# Mutating a minibinder against autolytic lysozyme

Autolytic lysozyme is an enzyme that cleaves the peptidoglycan of bacterial cell walls. The sequence used here may represent just one domain of it.

Target sequence: MLHGIDVSSFQSTSYDTDGLSFVFMKATEGRSYVNPRLTAQTKTGRDAGLVVGFYHFLWPGNLDDQADHFLQHAPDRPGDILAVDWENTSDGSHASNAEKDSFIRRLKHLRPHNRVMLYCNREFWLNVDRTSYAGDGLWIADYVTAGKPRIKAKWRIHQYSSQPHDKNVADFASKDALKEWAGG

The site combined an acidic cluster (the target's Asp6, Asp85, Glu87 and Asp166) with aromatic residues such as Tyr33, Tyr55, Phe57, Trp59, Tyr119 and Tyr143. A largely polar loop ran from Asn88 to Asp91, and Glu123 sat on a helix.

The starting design was a 67-residue helical minibinder: MKLSPEDKRRILRIYQRPRGMSIVPLLAALSPRARAVLRAYGRQVPHGALPPEALEAFFERVEREMA

A model of the two together, with the target as the first chain:
């Protein structure tokens, strides 16, 4: 399995890339927030030869505005991966199943050269999700042994730790296999 | 208004929760005052976007802005 991290405004622009095959940067949240470290974090990942991904923290409502906002800030580059972060906002609300599915489908329509993943934690997958739709692949958060998330569905990325930062493993045989999947 | 140290800790846990963690027990632990803060700021300040060096400024802003 391949190792990668995901970063946001809480993480350095010069994060350690040793032993990594991929990195996801938070790009946007809602209709107006942009990660102020996005450009520099992206450069770090590309300079290290990592597969690069971008995620959007999805709020309920205003789906077209949020998609336009995300894609304005996520570089339009074949081989990059896009992800939809589906979780509670800090007031406890979240996008519905219909909103989450429709948002993924809109991104796939607007960026047909990029894979689009669903990110959610185990609570969301088991208790909130009702459609089993994860776009091009599931990115599941469950803080247990890497590669052993406690779900029955097929997954592509497992976020297994938040310490010292968000750590992931990807279920691909090699970095070249990941690049081939991401390029399609 | 003034937030107790406990209210600040619980609000911070919400804003900085690990993405794999359920929010449900964190919401259940909130005081009415802390809940009012999250209603006012929960979708206006990005989840997990409060860097450590901004913590005191964030709470000073909340205490100033919420009557």
């Amino acid at each position: 399995m391949l190792h990668g991290i995901d970063v946001s405004s809480f993480q350095s622009t010069s994060y350690d890339t040793d032993g990594l095959s991929f990195v996801f940067m938070k790009a946007t949240e809602g209709r107006s927030y942009v990660n102020p470290r996005l450009t520099a974090q992206t450069k770090t990942g590309r300079d290290a030869g990592l597969v690069v991904g971008f995620y959007h923290f999805l709020w309920p409502g205003n789906l077209d505005d949020q998609a336009d906002h995300f894609l304005q800030h996520a570089p339009d580059r074949p081989g990059d991966i896009l992800a939809v972060d589906w979780e509670n906002t800090s007031d406890g609300s979240h996008a519905s199943n219909a909103e989450k599915d429709s948002f993924i489908r809109r991104l796939k329509h607007l960026r047909p050269h990029n894979r689009v993943m669903l990110y959610c934690n185990r609570e969301f997958w088991l208790n909130v999700d009702r459609t089993s739709y994860a776009g091009d692949g599931l990115w599941i958060a469950d803080y247990v042994t890497a590669g052993k998330p406690r779900i029955k569905a097929k997954w592509r990325i497992h976020q297994y730790s938040s310490q010292p930062h968000d750590k992931n493993v990807a279920d691909f045989a090699s970095k070249d296999a990941l690049k081939e999947w991401a390029g399609g | 208004m003034k937030l107790s140290p406990e209210d600040k800790r619980r609000i911070l846990r919400i804003y900085q929760r690990p993405r794999g963690m359920s929010i449900v027990p964190l919401l259940a632990a909130l005081s009415p005052r802390a809940r009012a803060v999250l209603r006012a700021y929960g979708r206006q300040v990005p989840h997990g976007a409060l860097p450590p060096e901004a913590l005191e400024a964030f709470f000073e802003r909340v205490e100033r802005e919420m009557a």

All structures and binding effects below, however plausible, were computed and not measured. A script chose the mutations, always in the binder. Each variant was built from and compared with the current lead, initially the starting design.

## 1. p.Met21Glu and p.Ser22Leu

In the model, p.Met21Glu with p.Ser22Leu appeared to leave the binder worse at binding. In the loop after the binder's first helix, position 21 stayed marginal, while Leu22 traded serine's hydrogen bond to the target's Glu123 for simple packing. Binder Arg19 also lost hydrogen bonds to the target's Tyr55, Asn121 and Tyr143, suggesting a disturbance along the loop.

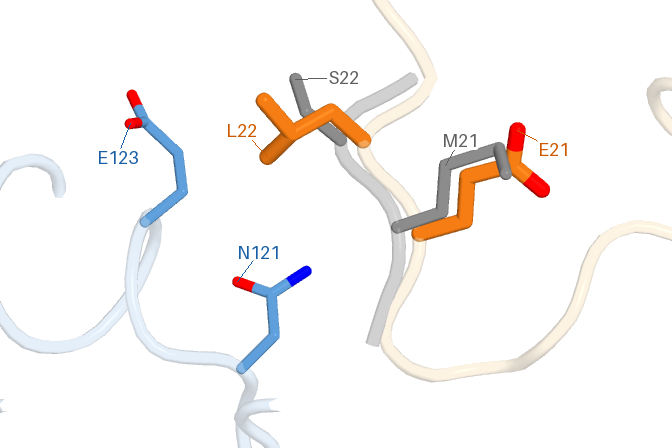
Binder mutations p.Ser22Leu and p.Met21Glu beside target Asn121 and Glu123, with old side chains gray, new ones orange and target residues blue. These views use one predicted model apiece and draw its polar contacts as dashes; the text goes by what most predictions agree on, which may be fewer bonds.

## 2. p.Ile14Leu and p.Arg19Ile

Once p.Ile14Leu and p.Arg19Ile were introduced, predicted binding became far weaker, and the binder could not be placed reliably. Ile14, in the first helix, had rested on the target's Ser90. Arg19 had formed salt bridges with the target's Asp6, Asp85, Glu87 and Asp166. Isoleucine has neither the reach nor the charge for that job, making it the likelier culprit.

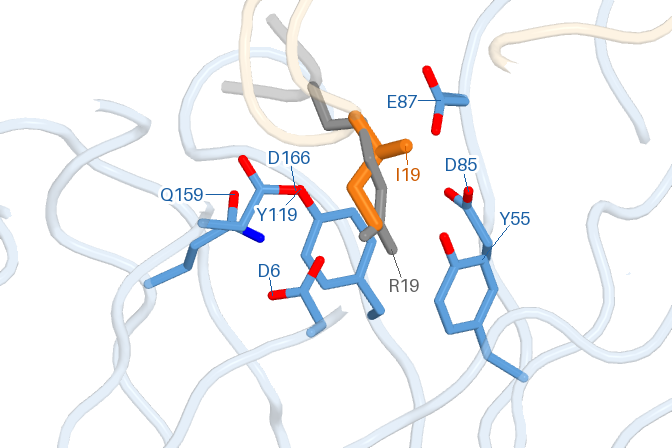
Binder p.Arg19Ile among target Asp6, Tyr55, Asp85, Glu87, Tyr119 and Asp166.

## 3. p.Lys8Arg and p.Ser22Asp

The p.Lys8Arg and p.Ser22Asp variant was expected to bind more weakly than the current lead. Position 8, in the first helix, made no lasting contact either way. Asp22 replaced the hydrogen bond to the target's Glu123 with a like-charge pairing, and binder Arg19 lost its backbone bonds. New hydrogen bonds formed to the target's Ser90 and Glu29, so the contacts gave a mixed account.

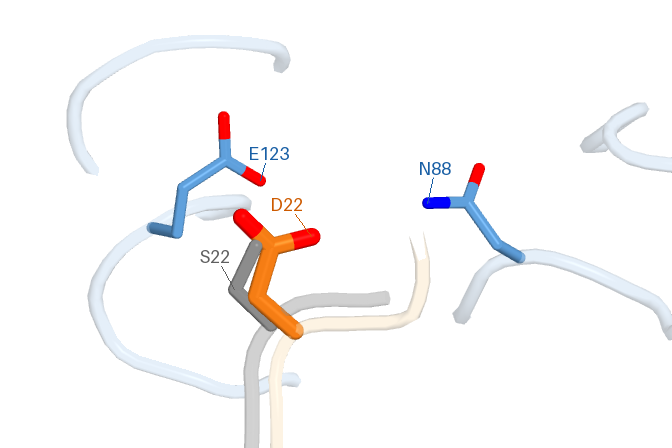
Binder p.Ser22Asp near target Asn88 and Glu123.

## 4. p.Pro46Ile and p.Glu53Asp

For p.Pro46Ile with p.Glu53Asp, the computed consequence was a large loss, with no dependable complex. Pro46, in the loop after the binder's third helix, had leaned on the target's Tyr33, while Glu53 in the fourth helix only grazed target Arg37. Proline stiffens a loop and sits well against aromatic rings, and isoleucine may have given up both advantages.

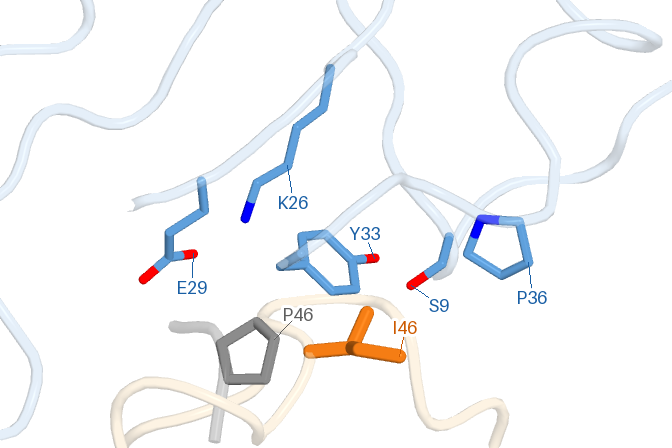
Binder p.Pro46Ile with target Lys26, Glu29 and Tyr33.

## 5. p.Arg17Tyr and p.Pro18Met

The binder bearing p.Arg17Tyr and p.Pro18Met fell far short of the current lead in predicted binding, and its position became uncertain. Arg17 had hydrogen-bonded to the backbone of the target's Asn88, and Pro18 had nestled against target Tyr143 and Ser162. Losing a positive charge and a rigid residue together may have unsettled the loop carrying binder Arg19.

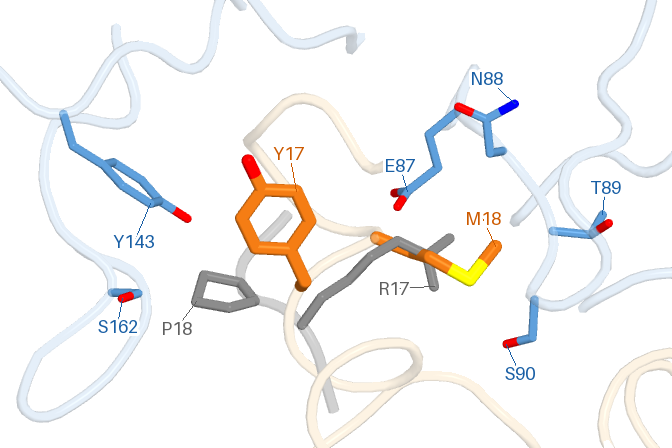
Binder p.Pro18Met and p.Arg17Tyr, laid onto the earlier design's pose, near target Glu87, Asn88, Tyr143 and Ser162.

## 6. p.Pro52Ala and p.Glu53Met

Checked in silico, p.Pro52Ala with p.Glu53Met looked like a downgrade. These residues of the binder's fourth helix had only brushed the target's Phe10 and Arg37, respectively, and neither replacement kept a consistent contact. Such small changes did not readily explain the result.

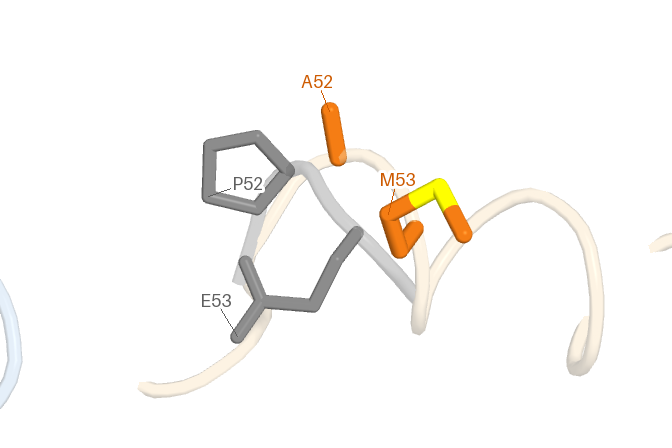
Binder p.Pro52Ala and p.Glu53Met, with the old binder laid onto the new pose and no target residue close enough to draw.

## 7. p.Tyr15Asp and p.Leu50Ser

In the model, p.Tyr15Asp with p.Leu50Ser left the binder much worse at binding, without a trustworthy placement. Tyr15, in the first helix, had lain against the target's Ser90, and loop residue Leu50 had skimmed target Phe10. Both became small and polar, which perhaps removed packing and brought an unwelcome negative charge toward an acidic site.

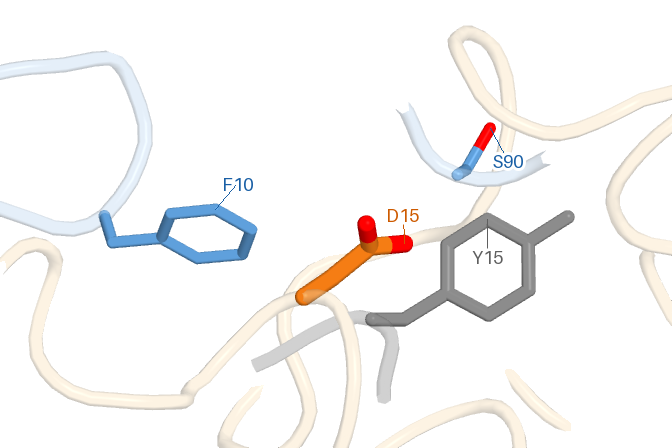
Binder p.Tyr15Asp with target Phe10 and Ser90.

## 8. p.Arg19Asn and p.Arg43Phe

With p.Arg19Asn and p.Arg43Phe in place, predicted binding weakened sharply and no convincing complex emerged. Asparagine is polar, but too short and uncharged to reproduce Arg19's salt bridges. Arg43, in the third helix, had lain across the target's Trp59, Pro60, Thr89 and Asp91. Either loss could have mattered, although both replacements of Arg19 had now accompanied a collapse.

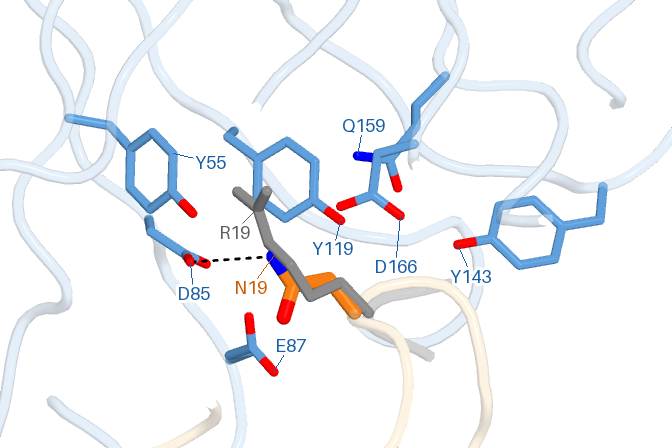
Binder p.Arg19Asn among target Tyr55, Asp85, Glu87, Tyr119 and Asp166.

## 9. p.Gln16Glu and p.Ser22Thr

The p.Gln16Glu and p.Ser22Thr variant was predicted to bind less well than the current lead. Position 16, in the first helix, stayed out of steady contact. Thr22 kept a hydroxyl, yet touched the target's Glu123 without serine's hydrogen bond. The binder gained contacts with target Ser90, while its Arg43 left target Asp91. No single cause stood out.

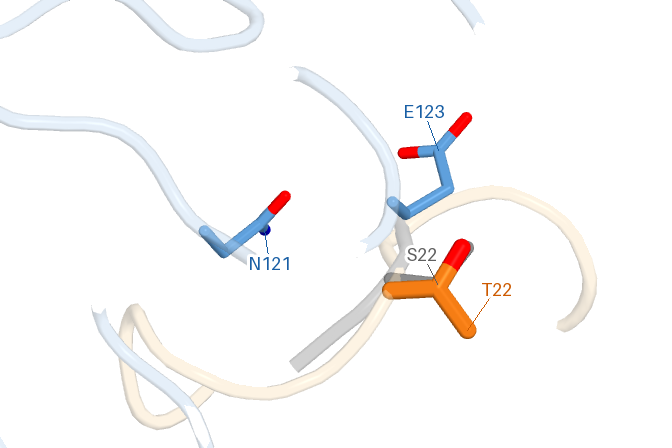
Binder p.Ser22Thr beside target Asn121 and Glu123.

## 10. p.Ile14Leu and p.Gly20Asn

The modelled effect of p.Ile14Leu with p.Gly20Asn was a large loss, leaving the binding arrangement unresolved. Gly20's backbone had hydrogen-bonded to the target's Tyr143, and a side chain may fit poorly at this point in the loop. However, Ile14, which had contacted target Ser90, was also replaced in variant 2, so it could not be cleared.

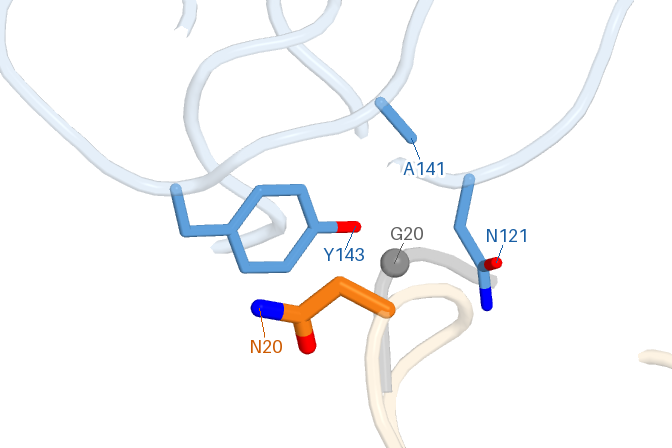
Binder p.Gly20Asn near target Asn121, Ala141 and Tyr143.

## 11. p.Arg17His and p.Gly48Ile

The binder carrying p.Arg17His and p.Gly48Ile greatly underperformed the current lead in the calculations and found no reliable position. Histidine is shorter than arginine and mostly neutral, so it may have missed the backbone of the target's Asn88. Loop residue Gly48 had lightly touched target Ser9 and Phe10, where a branched side chain could cause crowding.

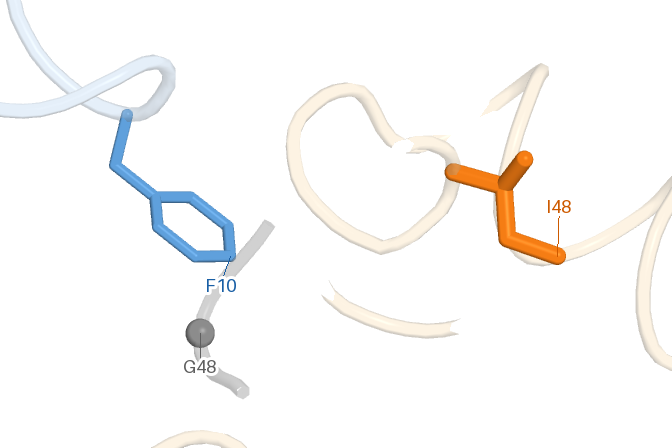
Binder p.Gly48Ile, laid onto the earlier design's pose, beside target Phe10.

## 12. p.Arg43Leu and p.Ala49Glu

In silico, p.Arg43Leu with p.Ala49Glu looked like a severe downgrade, with no credible complex to inspect. Leucine lacks the length and flat, charged tip that Arg43 had offered the target's Trp59 and Asp91. In the following loop, Ala49 had rested against target Tyr33, a contact that may not suit a larger, charged residue.

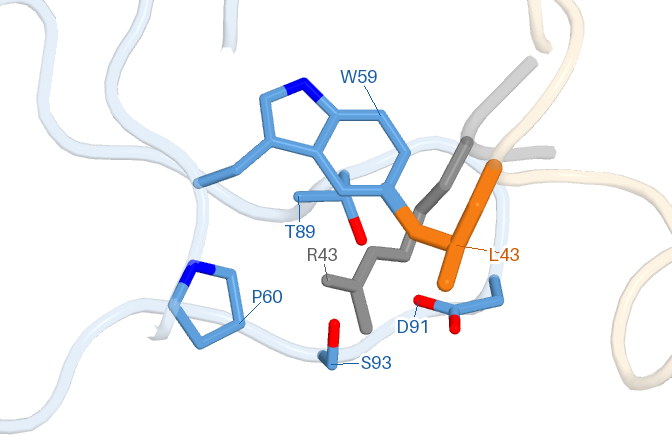
Binder p.Arg43Leu with target Trp59, Pro60, Thr89 and Asp91.

## 13. p.Gly20Asp and p.His47Arg

In the model, p.Gly20Asp with p.His47Arg appeared to worsen binding. Asp20 still contacted the target's Tyr143 but brought a like charge near target Asp142. Loop residue Arg47 stayed against target Phe57 and gained a salt bridge to Glu87, yet lost histidine's backbone bonds to Lys26 and Glu29. Binder Arg19 also lost its bridge to target Asp6. The new salt bridge apparently could not offset these disruptions.

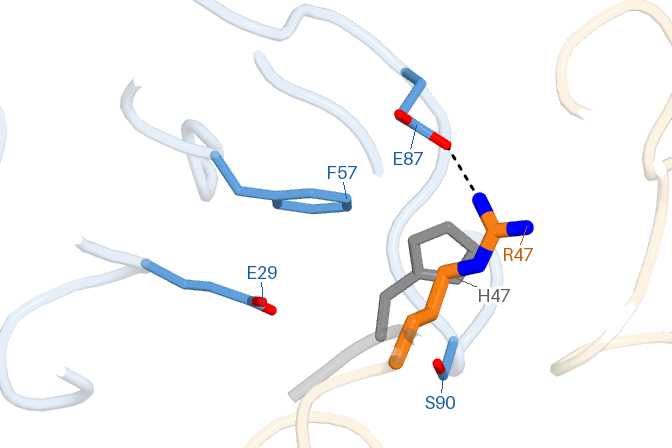
Binder p.His47Arg with target Glu29, Phe57, Glu87 and Ser90.

## 14. p.Leu38Phe and p.Pro46Val

Once p.Leu38Phe and p.Pro46Val were made, the binder became a far weaker one by prediction, and could not be positioned with confidence. Leu38, in the third helix, had just reached the target's Ser90 and Asp91, where a rigid ring may be too bulky. Valine, like isoleucine earlier, may have been a poor substitute for proline against target Tyr33.

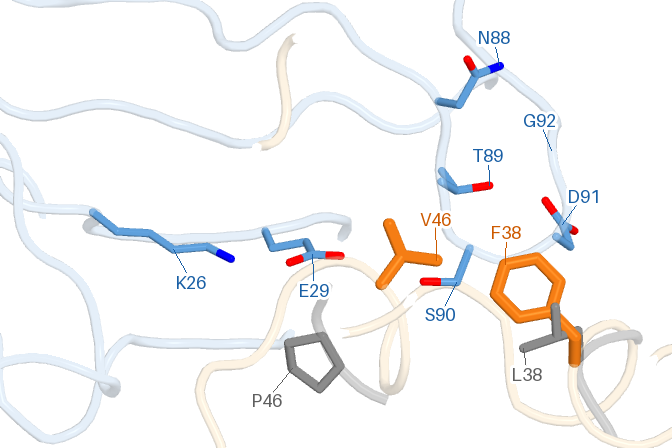
Binder p.Pro46Val and p.Leu38Phe, laid onto the earlier design's pose, with target Lys26, Glu29, Ser90 and Asp91.

## 15. p.Leu38Met and p.Leu55Ile

The p.Leu38Met and p.Leu55Ile variant was expected to bind more strongly, and became the current lead. Met38 settled against the target's Ser90, which leucine had only grazed, plausibly thanks to its longer, flexible chain. Binder position 55, in the fourth helix, made no lasting contact, though an indirect contribution remained possible. Binder Arg19 gained packing with target Glu87 and lost its backbone bond to Tyr143.

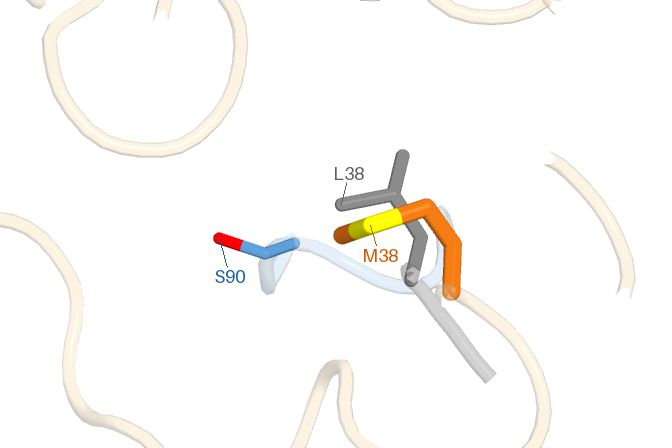
Binder p.Leu38Met beside target Ser90.

## 16. p.Val24His and p.Arg33Glu

For p.Val24His with p.Arg33Glu, the computed consequence was a gain, and both were carried forward. In the second helix, Val24 had skimmed the target's Glu123, and His24 also brushed Asn88. Binder position 33, in the third helix, had no steady contact either way. The benefit may have been indirect, since binder Arg19 recovered its backbone bond to target Tyr143, and binder Gly42 bonded to the backbone of target Ser90.

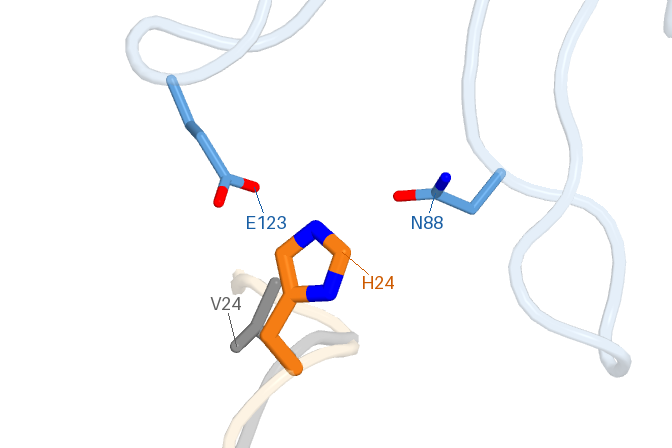
Binder p.Val24His near target Asn88 and Glu123.

## 17. p.Ser22Asp and p.His24Thr

The binder bearing p.Ser22Asp and p.His24Thr far outperformed the current lead in predicted binding and replaced it. Asp22 gave up serine's hydrogen bond and lay against the target's Glu123 despite their like charges, while Thr24 only brushed that residue. Binder Arg19 lost its backbone bonds but gained packing with target Asp6, and binder Ile14 left target Ser90. New backbone bonds joined binder Gly20 to target Tyr119 and binder Met21 to target Asn121.

A resettled loop may explain the gain. Since p.Ser22Asp had also been part of the less favored variant 3, its effect probably depended on the surrounding mutations.

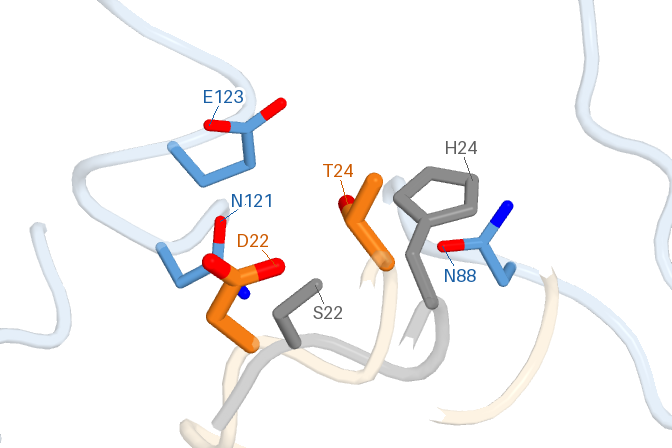
Binder p.Ser22Asp and p.His24Thr with target Asn88, Asn121 and Glu123.

## 18. p.Arg43Lys and p.His47Trp

Checked in silico, p.Arg43Lys with p.His47Trp looked like a major downgrade, lacking a dependable placement. Lysine kept the charge but not the flat guanidinium group that may suit the target's Trp59. His47 had fitted against target Phe10 and Phe57 while its backbone bonded to Lys26 and Glu29, and tryptophan was perhaps too large for that space.

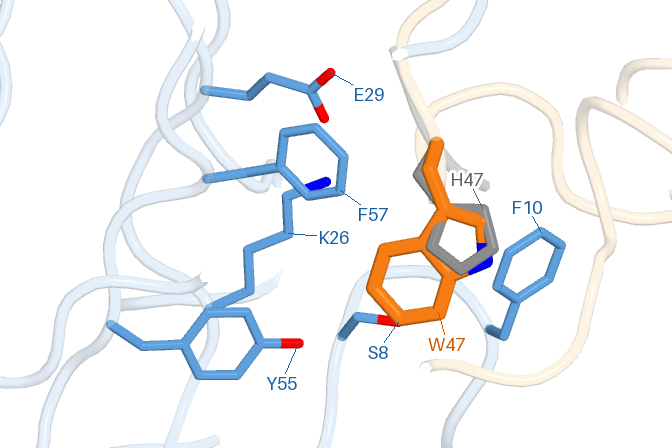
Binder p.His47Trp among target Phe10, Lys26, Glu29 and Phe57.

## What this target wants from a binder

The best design was variant 17, predicted to bind far better than the start through a confidently modelled interface. Relative to the start, it carried p.Ser22Asp, p.Val24Thr, p.Arg33Glu, p.Leu38Met and p.Leu55Ile.

Final sequence: MKLSPEDKRRILRIYQRPRGMDITPLLAALSPEARAVMRAYGRQVPHGALPPEAIEAFFERVEREMA

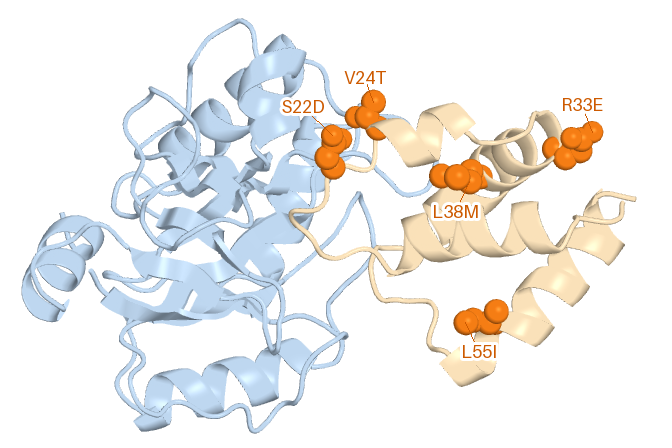
The final complex, with the target pale blue, the binder pale orange and side chains that differ from the start as orange spheres.

Mutations always came in pairs, so individual preferences remain inferences. The predictions favored long, positive side chains facing the acidic cluster. In the final model, binder Arg19 bridged to the target's Asp6 and Asp85 while lying against Tyr55 and Tyr119, and binder Arg17 bridged to target Glu87. Rigid Pro18 and small Gly20 completed that stretch of the binder, meeting target Tyr143.

The target's other aromatic residues appeared to suit flat or compact binder partners: Arg43 against Trp59, Pro46 against Tyr33, and His47 against Phe10 and Phe57, followed by Gly48 with its backbone bond to target Ser9. At the target's Ser90, the predictions favored keeping binder Tyr15 and placing a flexible methionine at position 38. Binder Asp22 was favored only alongside Thr24 in the later background.

The predictions argued against removing the arginines at binder positions 17, 19 and 43, replacing the prolines at 18 and 46, or enlarging positions 20, 47 and 48. The modelled gains all left those residues intact and came from changes around the edge of the interface.